Engineer: The target is a CobW C-terminal domain-containing protein from Heterosigma akashiwo: MPTCTLPFCVCLLQPNSLTRLMDFVVSDMSTVIRSKGFCWLATRNDQMGVWSQAGGSYTQGPGGAWWAATPAAEWPEDPEEAACVREDFEGPYGDRRQELVFIGMGMDASQLRGRLTNALLTDKEMAAGPASWAALEDSFPEWLLEGAEEGEEDK

The starting design is an 89-residue minibinder: NYEIKIEFKPDGDFVSLFVYFEFKGKNWEDRVDFPNKIKSKKLIRRLLRSILDMVYEQLPEEDKKDFLELIEEIFEKFDVKVEKFLKSQ

The two are predicted to dock like this:
Amino acid sequence: MPTCTLPFCVCLLQPNSLTRLMDFVVSDMSTVIRSKGFCWLATRNDQMGVWSQAGGSYTQGPGGAWWAATPAAEWPEDPEEAACVREDFEGPYGDRRQELVFIGMGMDASQLRGRLTNALLTDKEMAAGPASWAALEDSFPEWLLEGAEEGEEDK
Amino acid sequence: NYEIKIEFKPDGDFVSLFVYFEFKGKNWEDRVDFPNKIKSKKLIRRLLRSILDMVYEQLPEEDKKDFLELIEEIFEKFDVKVEKFLKSQ
Repeated sequence: MPTCTLPFCVCLLQPNSLTRLMDFVVSDMSTVIRSKGFCWLATRNDQMGVWSQAGGSYTQGPGGAWWAATPAAEWPEDPEEAACVREDFEGPYGDRRQELVFIGMGMDASQLRGRLTNALLTDKEMAAGPASWAALEDSFPEWLLEGAEEGEEDK
Repeated sequence: NYEIKIEFKPDGDFVSLFVYFEFKGKNWEDRVDFPNKIKSKKLIRRLLRSILDMVYEQLPEEDKKDFLELIEEIFEKFDVKVEKFLKSQ
């Protein structure tokens, strides 16, 4: 049936293991036409990852520093702008989170959510803390910050 | 000229937000899953914004201005539903 399935969005409050995230990306994505959004990688805890996937192509790149990883002196001086930044803060990791959109045909949202959850750090891994996360496997190229995004702002 | 239906359905460690939207003879059904520990009205409100952005991108250019005029009212209705949902938790 060549009809679009209900678009599936998910918000996640834990970072990914990059290794397990790549297992998700290379597994069966036949029902997913496109996915996009931003992600949180445990080994790259200070930088938002920009997620883009279409067809068989997947890319991720730097989206700037999380506000929670930005020194207070670099926050917007305008109180209203600073309040907007704080609107995204939830729990001990601030604005760190993932928001992903999947668009496709015949997608099973519960199954996709389960596969995404398998890429998240486990409760044990989360409890070990960011210093331990930095030691997890990450064999992918370092993200290079572009000039306009230097300064650690999240767009 | 439009219709919106909003449902929050708890599902284990997640809540599924279902949104039905009808406008100009077209309809959309969308699902957003978020962790049940999120109690922030502002974060939940942002999830609707993501859905509306997707609707906007799919609209014919001639309908986009009319759609944007509805946004404030849509969020007013949504905010009522969010507060009711959070109080029920």

Where do they meet?

Analyst: The binder's third strand pairs with the target strand running from F8 to C11, near target R113. Its first helix reaches an acidic patch, target E87, D88 and E99. All structures and binding changes here are computed from a model of each complex, not measured.

Engineer: Take P to V at position 35, where the third-strand proline touches target C11 and L13. Is the prediction a gain, a loss or neutral?

Analyst: Neutral, so the start remains the current lead. Valine has the backbone NH that proline lacks, and it hydrogen-bonds to target C11 while touching L12 and L13. Binder K37 loses target L13, which may offset that.

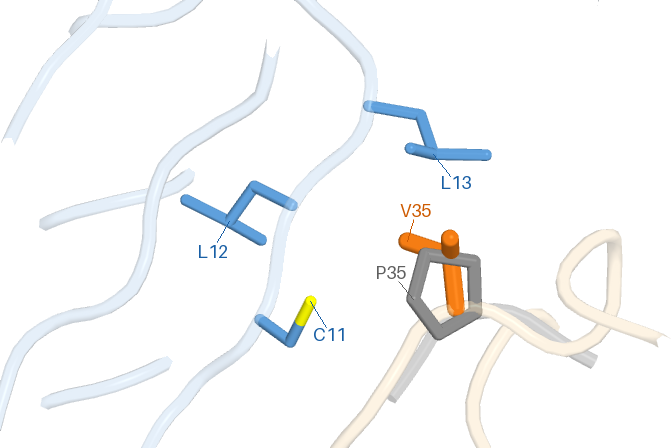
P to V at position 35 beside target C11, L12 and L13, with the old side chain gray, the new one orange and target residues blue. Each close-up shows one of several predicted models, with close polar atoms joined by dashes; some don't hold up in repeat predictions, and the text doesn't count them.

Engineer: Now E to L at position 29, R to I at 46 and E to Q at 57. E29 touches target L6, helix residue R46 salt-bridges to target D88 and E99, and E57 has no steady partner. I claim better predicted binding. Agree?

Analyst: Disagree; it is far worse, with no reliable placement. Removing the positive charge facing the acidic patch is a plausible cause, but the substitutions aren't separated.

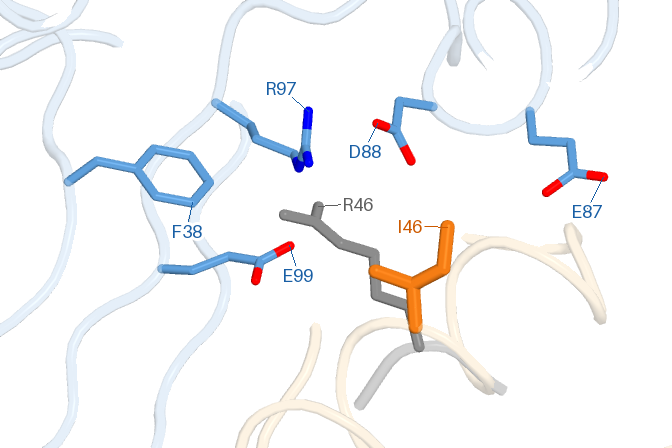
R to I at position 46, overlaid on the earlier pose, with target D88, R97 and E99.

Engineer: Consider E to Y at position 29, R to F at 31 and D to V at 33. E29 meets target L6. R31 touches target F8 and A109, D33 salt-bridges to target R113, and both pair backbones with the target strand. Will predicted binding strengthen?

Analyst: No, it weakens. Strand pairing survives, Y29 adds target C4 and V33 adds target V10. But the salt bridge and position 31's side-chain packing disappear, perhaps outweighing the new hydrophobic contacts.

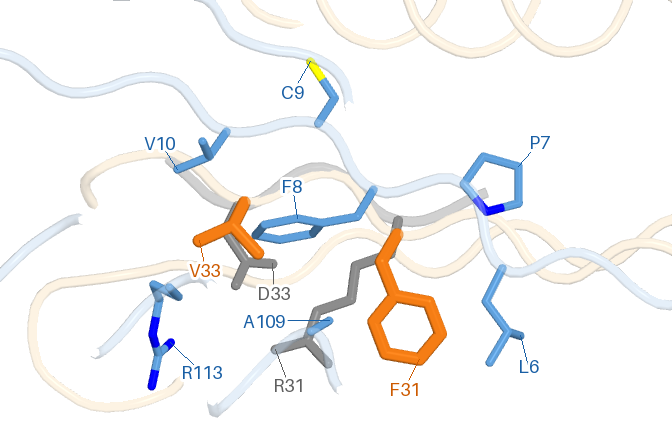
D to V at position 33 and R to F at 31, with target F8, C9, V10 and R113.

Engineer: What about R to W at position 31 alone? Besides its packing, the arginine hydrogen-bonds through its backbone to target C9. How would you label the prediction?

Analyst: A large loss. Tryptophan touches target L6, F8 and A109, but that hydrogen bond is gone. Its bulk may disturb the strand pairing.

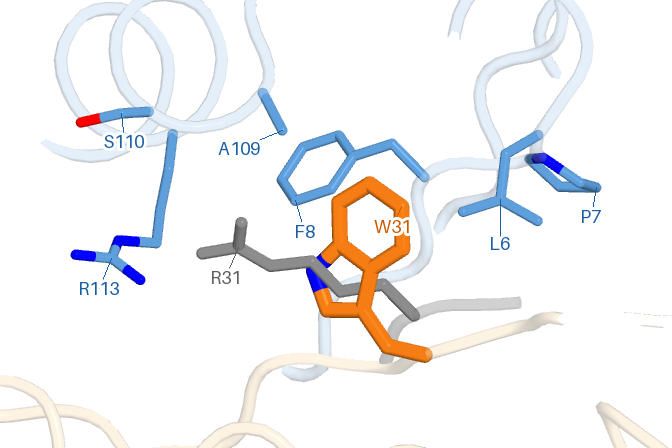
R to W at position 31, with target L6, F8 and A109.

Engineer: Try F to H at position 14, E to G at 29 and I to N at 38. Second-strand F14 touches target L12 and R113, E29 target L6, and loop residue I38 target L13. Suppose I call this a better predicted binder.

Analyst: I agree, by a wide margin, and it becomes the current lead. H14 hydrogen-bonds to target R113, G29 only grazes the target, and N38 meets target E90. The pose shifts, with binder R31 hydrogen-bonding to target S110 and binder K42 to the backbone of target C84, though binder D11 loses its salt bridge. Better-matched polar partners may explain it, but no substitution can take sole credit.

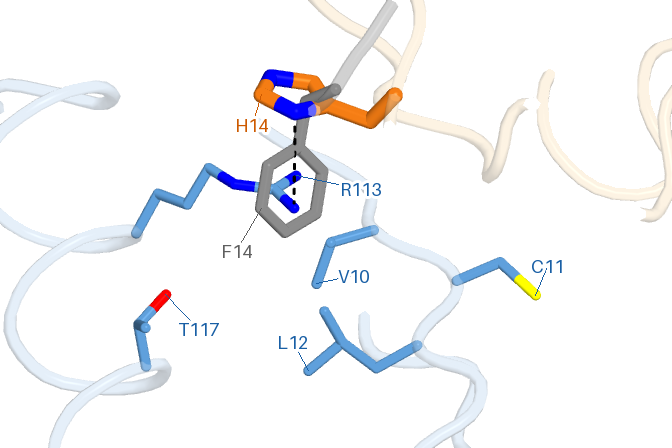
F to H at position 14, with target L12, R113 and T117.

Engineer: Next, K to P at position 26, L to D at 43 and L to I at 47. K26, on the third strand, has no steady contact. In the helix, L43 touches target C11, and L47 target C9, C11 and E99. Does modelled binding tighten?

Analyst: No, it weakens greatly, and the complex is uncertain. Proline can disrupt a strand, aspartate brings negative charge near acidic target residues, and isoleucine changes the packing shape. Any could contribute.

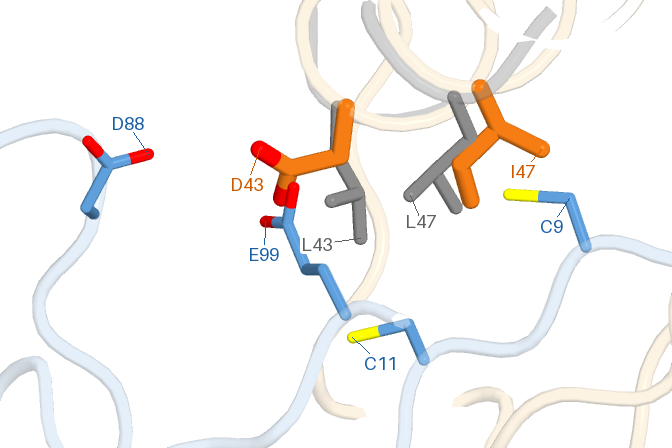
L to I at position 47 and L to D at 43, overlaid on the earlier pose, with target C9, C11, D88 and E99.

Engineer: Take L to Y at position 47 alone, replacing the leucine against those two target cysteines. Predicted gain, loss or neutral?

Analyst: A large loss, without a dependable pose. The space between helix and target strand probably suits leucine's shape and cannot take a long aromatic ring.

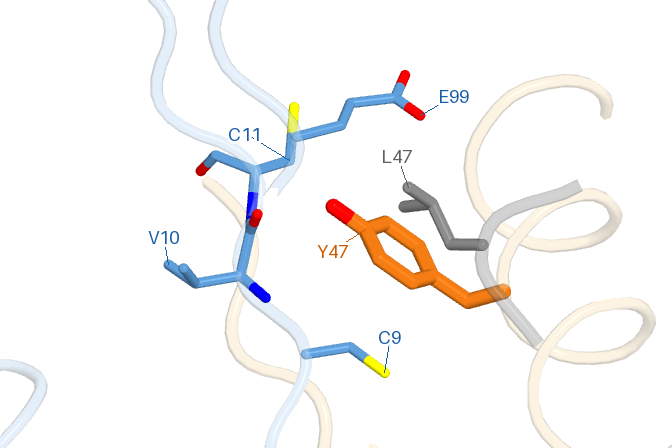
L to Y at position 47, with target C9, C11 and E99.

Engineer: K to M at position 26 replaces a residue with no steady target partner. My claim is that predicted binding improves.

Analyst: I disagree; it is far worse. Methionine finds no partner either, yet the pose shifts. Binder R31 loses target S110 and lies near the like-charged target R113, while binder N38 loses target E90. The contacts don't explain how this position causes that.

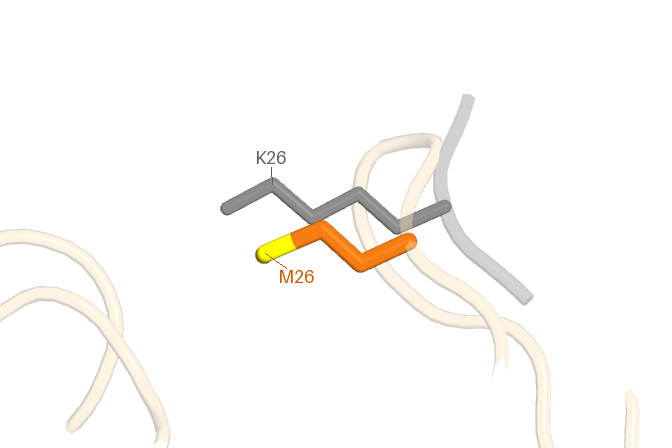
K to M at position 26, with the old binder overlaid on the new pose and no target residue close enough to draw.

Engineer: Now R to K at position 31, F to V at 34 and P to M at 35. R31 pairs with the target strand and hydrogen-bonds to target S110, F34 grazes target C11, and P35 touches target C11 and L13. Is stronger engagement expected?

Analyst: No, much weaker, with no trustworthy placement. Lysine keeps the charge but lacks arginine's flat, hydrogen-bonding head. That may matter, as may the other changes to the pairing strand.

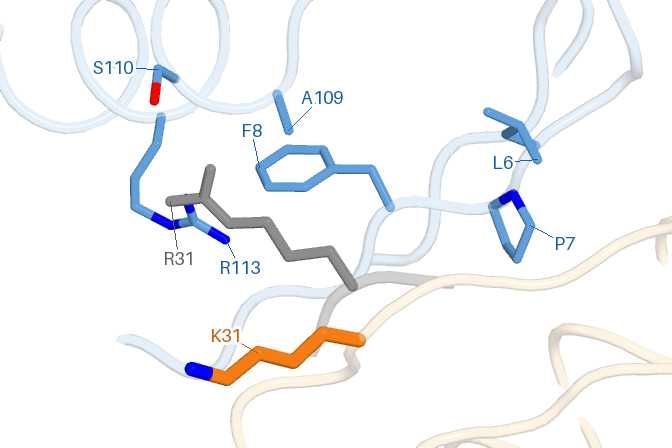
R to K at position 31, with target F8, A109, S110 and R113.

Engineer: Consider I to T at position 51, a helix residue resting on target P7, F8, C9 and V101. Which label does the prediction get?

Analyst: Loss, and a large one. Threonine holds no steady contact, and binder N38 loses target E90. A smaller, polar side chain probably cannot cover this hydrophobic patch.

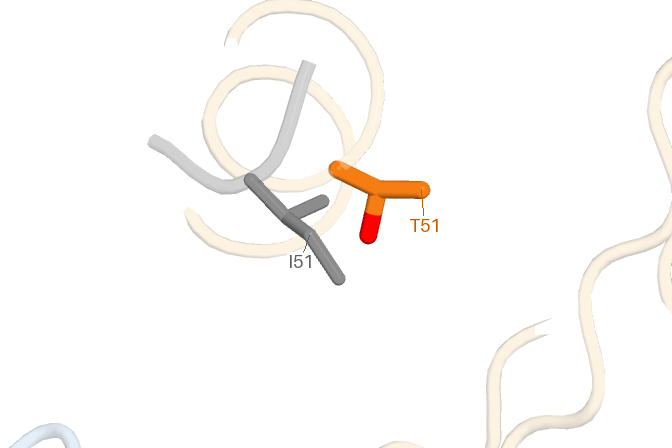
I to T at position 51, with the old binder overlaid on the new pose and no target residue close enough to draw.

Engineer: Try K to L at position 26, K to R at 37 and K to E at 42. K26 has no steady partner, and loop residue K37 touches target E90. Helix residue K42 salt-bridges to target E87 and hydrogen-bonds to target C84. A better predicted binder, I say. Agree?

Analyst: Disagree; it is much worse. R37 forms a salt bridge with target E90, but L26 and E42 hold nothing, and binder H14 loses its hydrogen bond. Charge reversal beside target E87 is a likely problem, though changing position 26 alone also hurts.

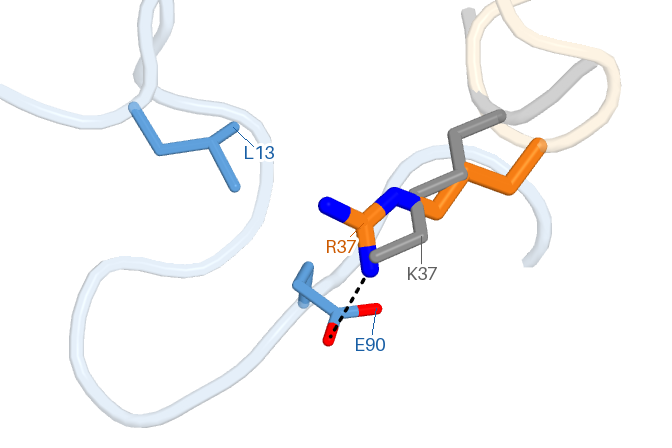
K to R at position 37, with the old binder overlaid on the new pose, beside target L13 and E90.

Engineer: With L to N at position 47, where leucine touches target C9, C11 and E99, will the modelled grip be stronger?

Analyst: No, far weaker. Asparagine keeps only target C9. Binder D11 regains its salt bridge to target R113, but binder H14 loses its hydrogen bond there. Together with tyrosine, this suggests the position needs both hydrophobicity and the proper size.

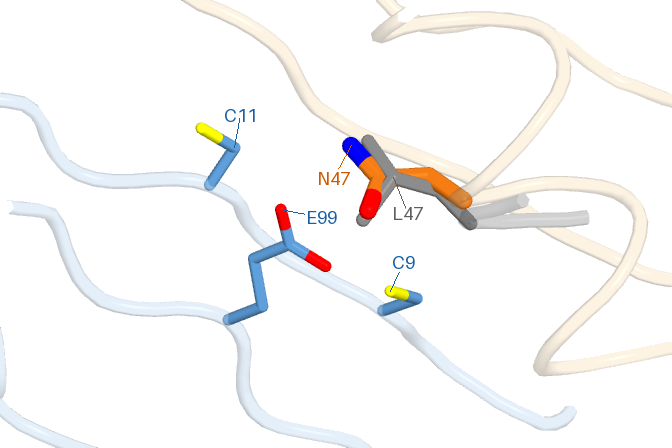
L to N at position 47, with target C9, C11 and E99.

Engineer: Take I to L at position 51, again replacing the isoleucine on target P7, F8, C9 and V101. Gain, loss or neutral in the prediction?

Analyst: Gain, making this the current lead. Leucine gives up target V101 but keeps the rest. Binder W28 and D30 now reach target P7, and binder M54 reaches target S35. Leucine stays hydrophobic, unlike threonine, and its different branching may let the neighbors settle closer.

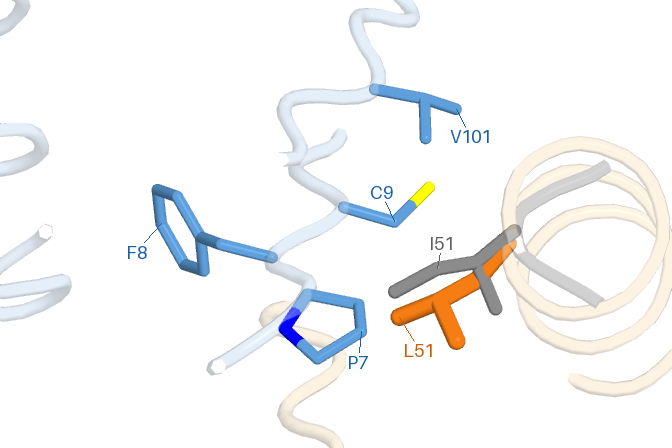
I to L at position 51, with target P7, F8, C9 and V101.

Engineer: Now D to E at position 13, D to I at 33 and R to K at 46. Loop residue D13 grazes target R113, D33 salt-bridges to it, and R46 bridges target D88 and E99. I claim a predicted improvement.

Analyst: Disagree; it is far worse, and the pose is unresolved. Isoleucine cannot make a salt bridge, and lysine may span two carboxylates less well than arginine. The blame can't be divided.

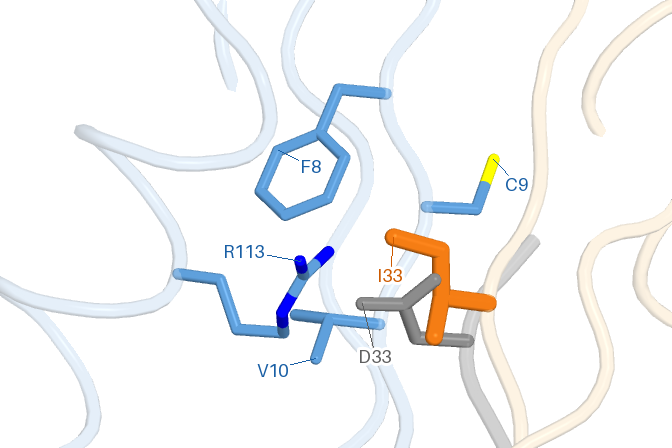
D to I at position 33, with target F8, C9, V10 and R113.

Engineer: Consider G to L at position 29, S to A at 50 and M to F at 54. G29 grazes target T5 to P7, and S50 target V101. Helix residue M54 lies across target R34, S35, K36, V101 and I103. Will predicted engagement be stronger?

Analyst: No, much weaker. L29 and A50 make only glancing contact. F54 touches target T5, P7 and I103, abandoning R34 to K36, and binder W28, L47 and L51 each lose a partner. Added bulk may unsettle the packing.

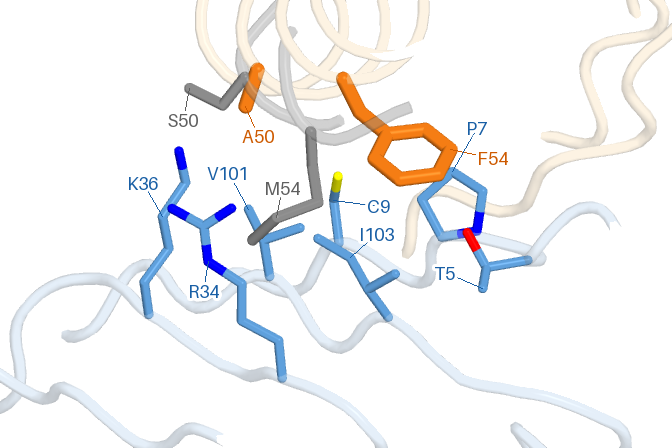
M to F at position 54 and S to A at 50, with target P7, R34, K36, V101 and I103.

Engineer: And M to F at position 54 alone, replacing that same broadly packed methionine? What is the predicted label?

Analyst: A large loss. Phenylalanine touches only target P7 and I103, while binder W28 loses target P7 and binder Q58 loses target I103. A rigid ring apparently cannot follow this surface as flexible methionine does.

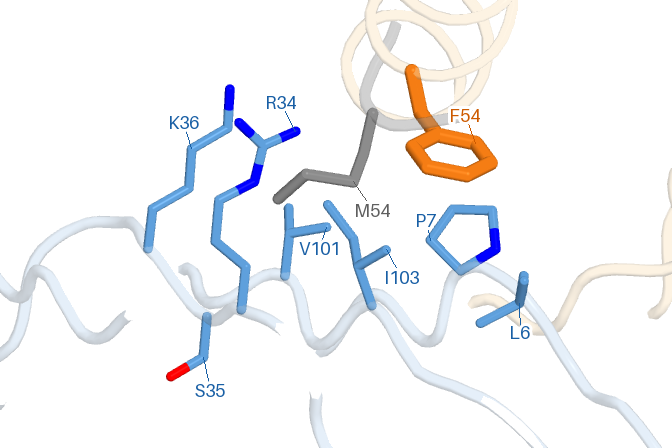
M to F at position 54, with target P7, R34, S35, K36, V101 and I103.

Engineer: Which design is best overall?

Analyst: The one carrying F to H at position 14, E to G at 29, I to N at 38 and I to L at 51. It is predicted to bind far better than the start, with a confidently modelled interface: NYEIKIEFKPDGDHVSLFVYFEFKGKNWGDRVDFPNKNKSKKLIRRLLRSLLDMVYEQLPEEDKKDFLELIEEIFEKFDVKVEKFLKSQ

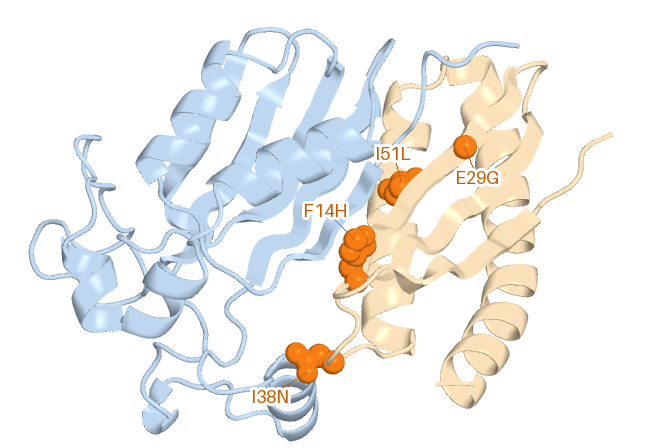
The final complex, with the target pale blue, the binder pale orange and side chains that differ from the start as orange spheres.

Engineer: What does this target want from a binder?

Analyst: The predictions favor a strand paired with target P7 to C11, with arginine at binder position 31. Beside it, they favor closely fitted hydrophobic helix residues: L47 over the target cysteines, L51 on target P7 to C9, and flexible M54 across target R34 to K36, V101 and I103.

Around that core they favor complementary polar groups: binder H14 and D33 at target R113, and binder K42 and R46 at the acidic patch. That evidence, like the case for binder G29 and N38, comes from combined substitutions and is less certain.

The predictions argue against aromatic bulk at binder positions 31, 47 and 54, small polar residues at 47 and 51, and giving up those salt bridges. They also favor keeping binder K26, although it has no steady contact with the target.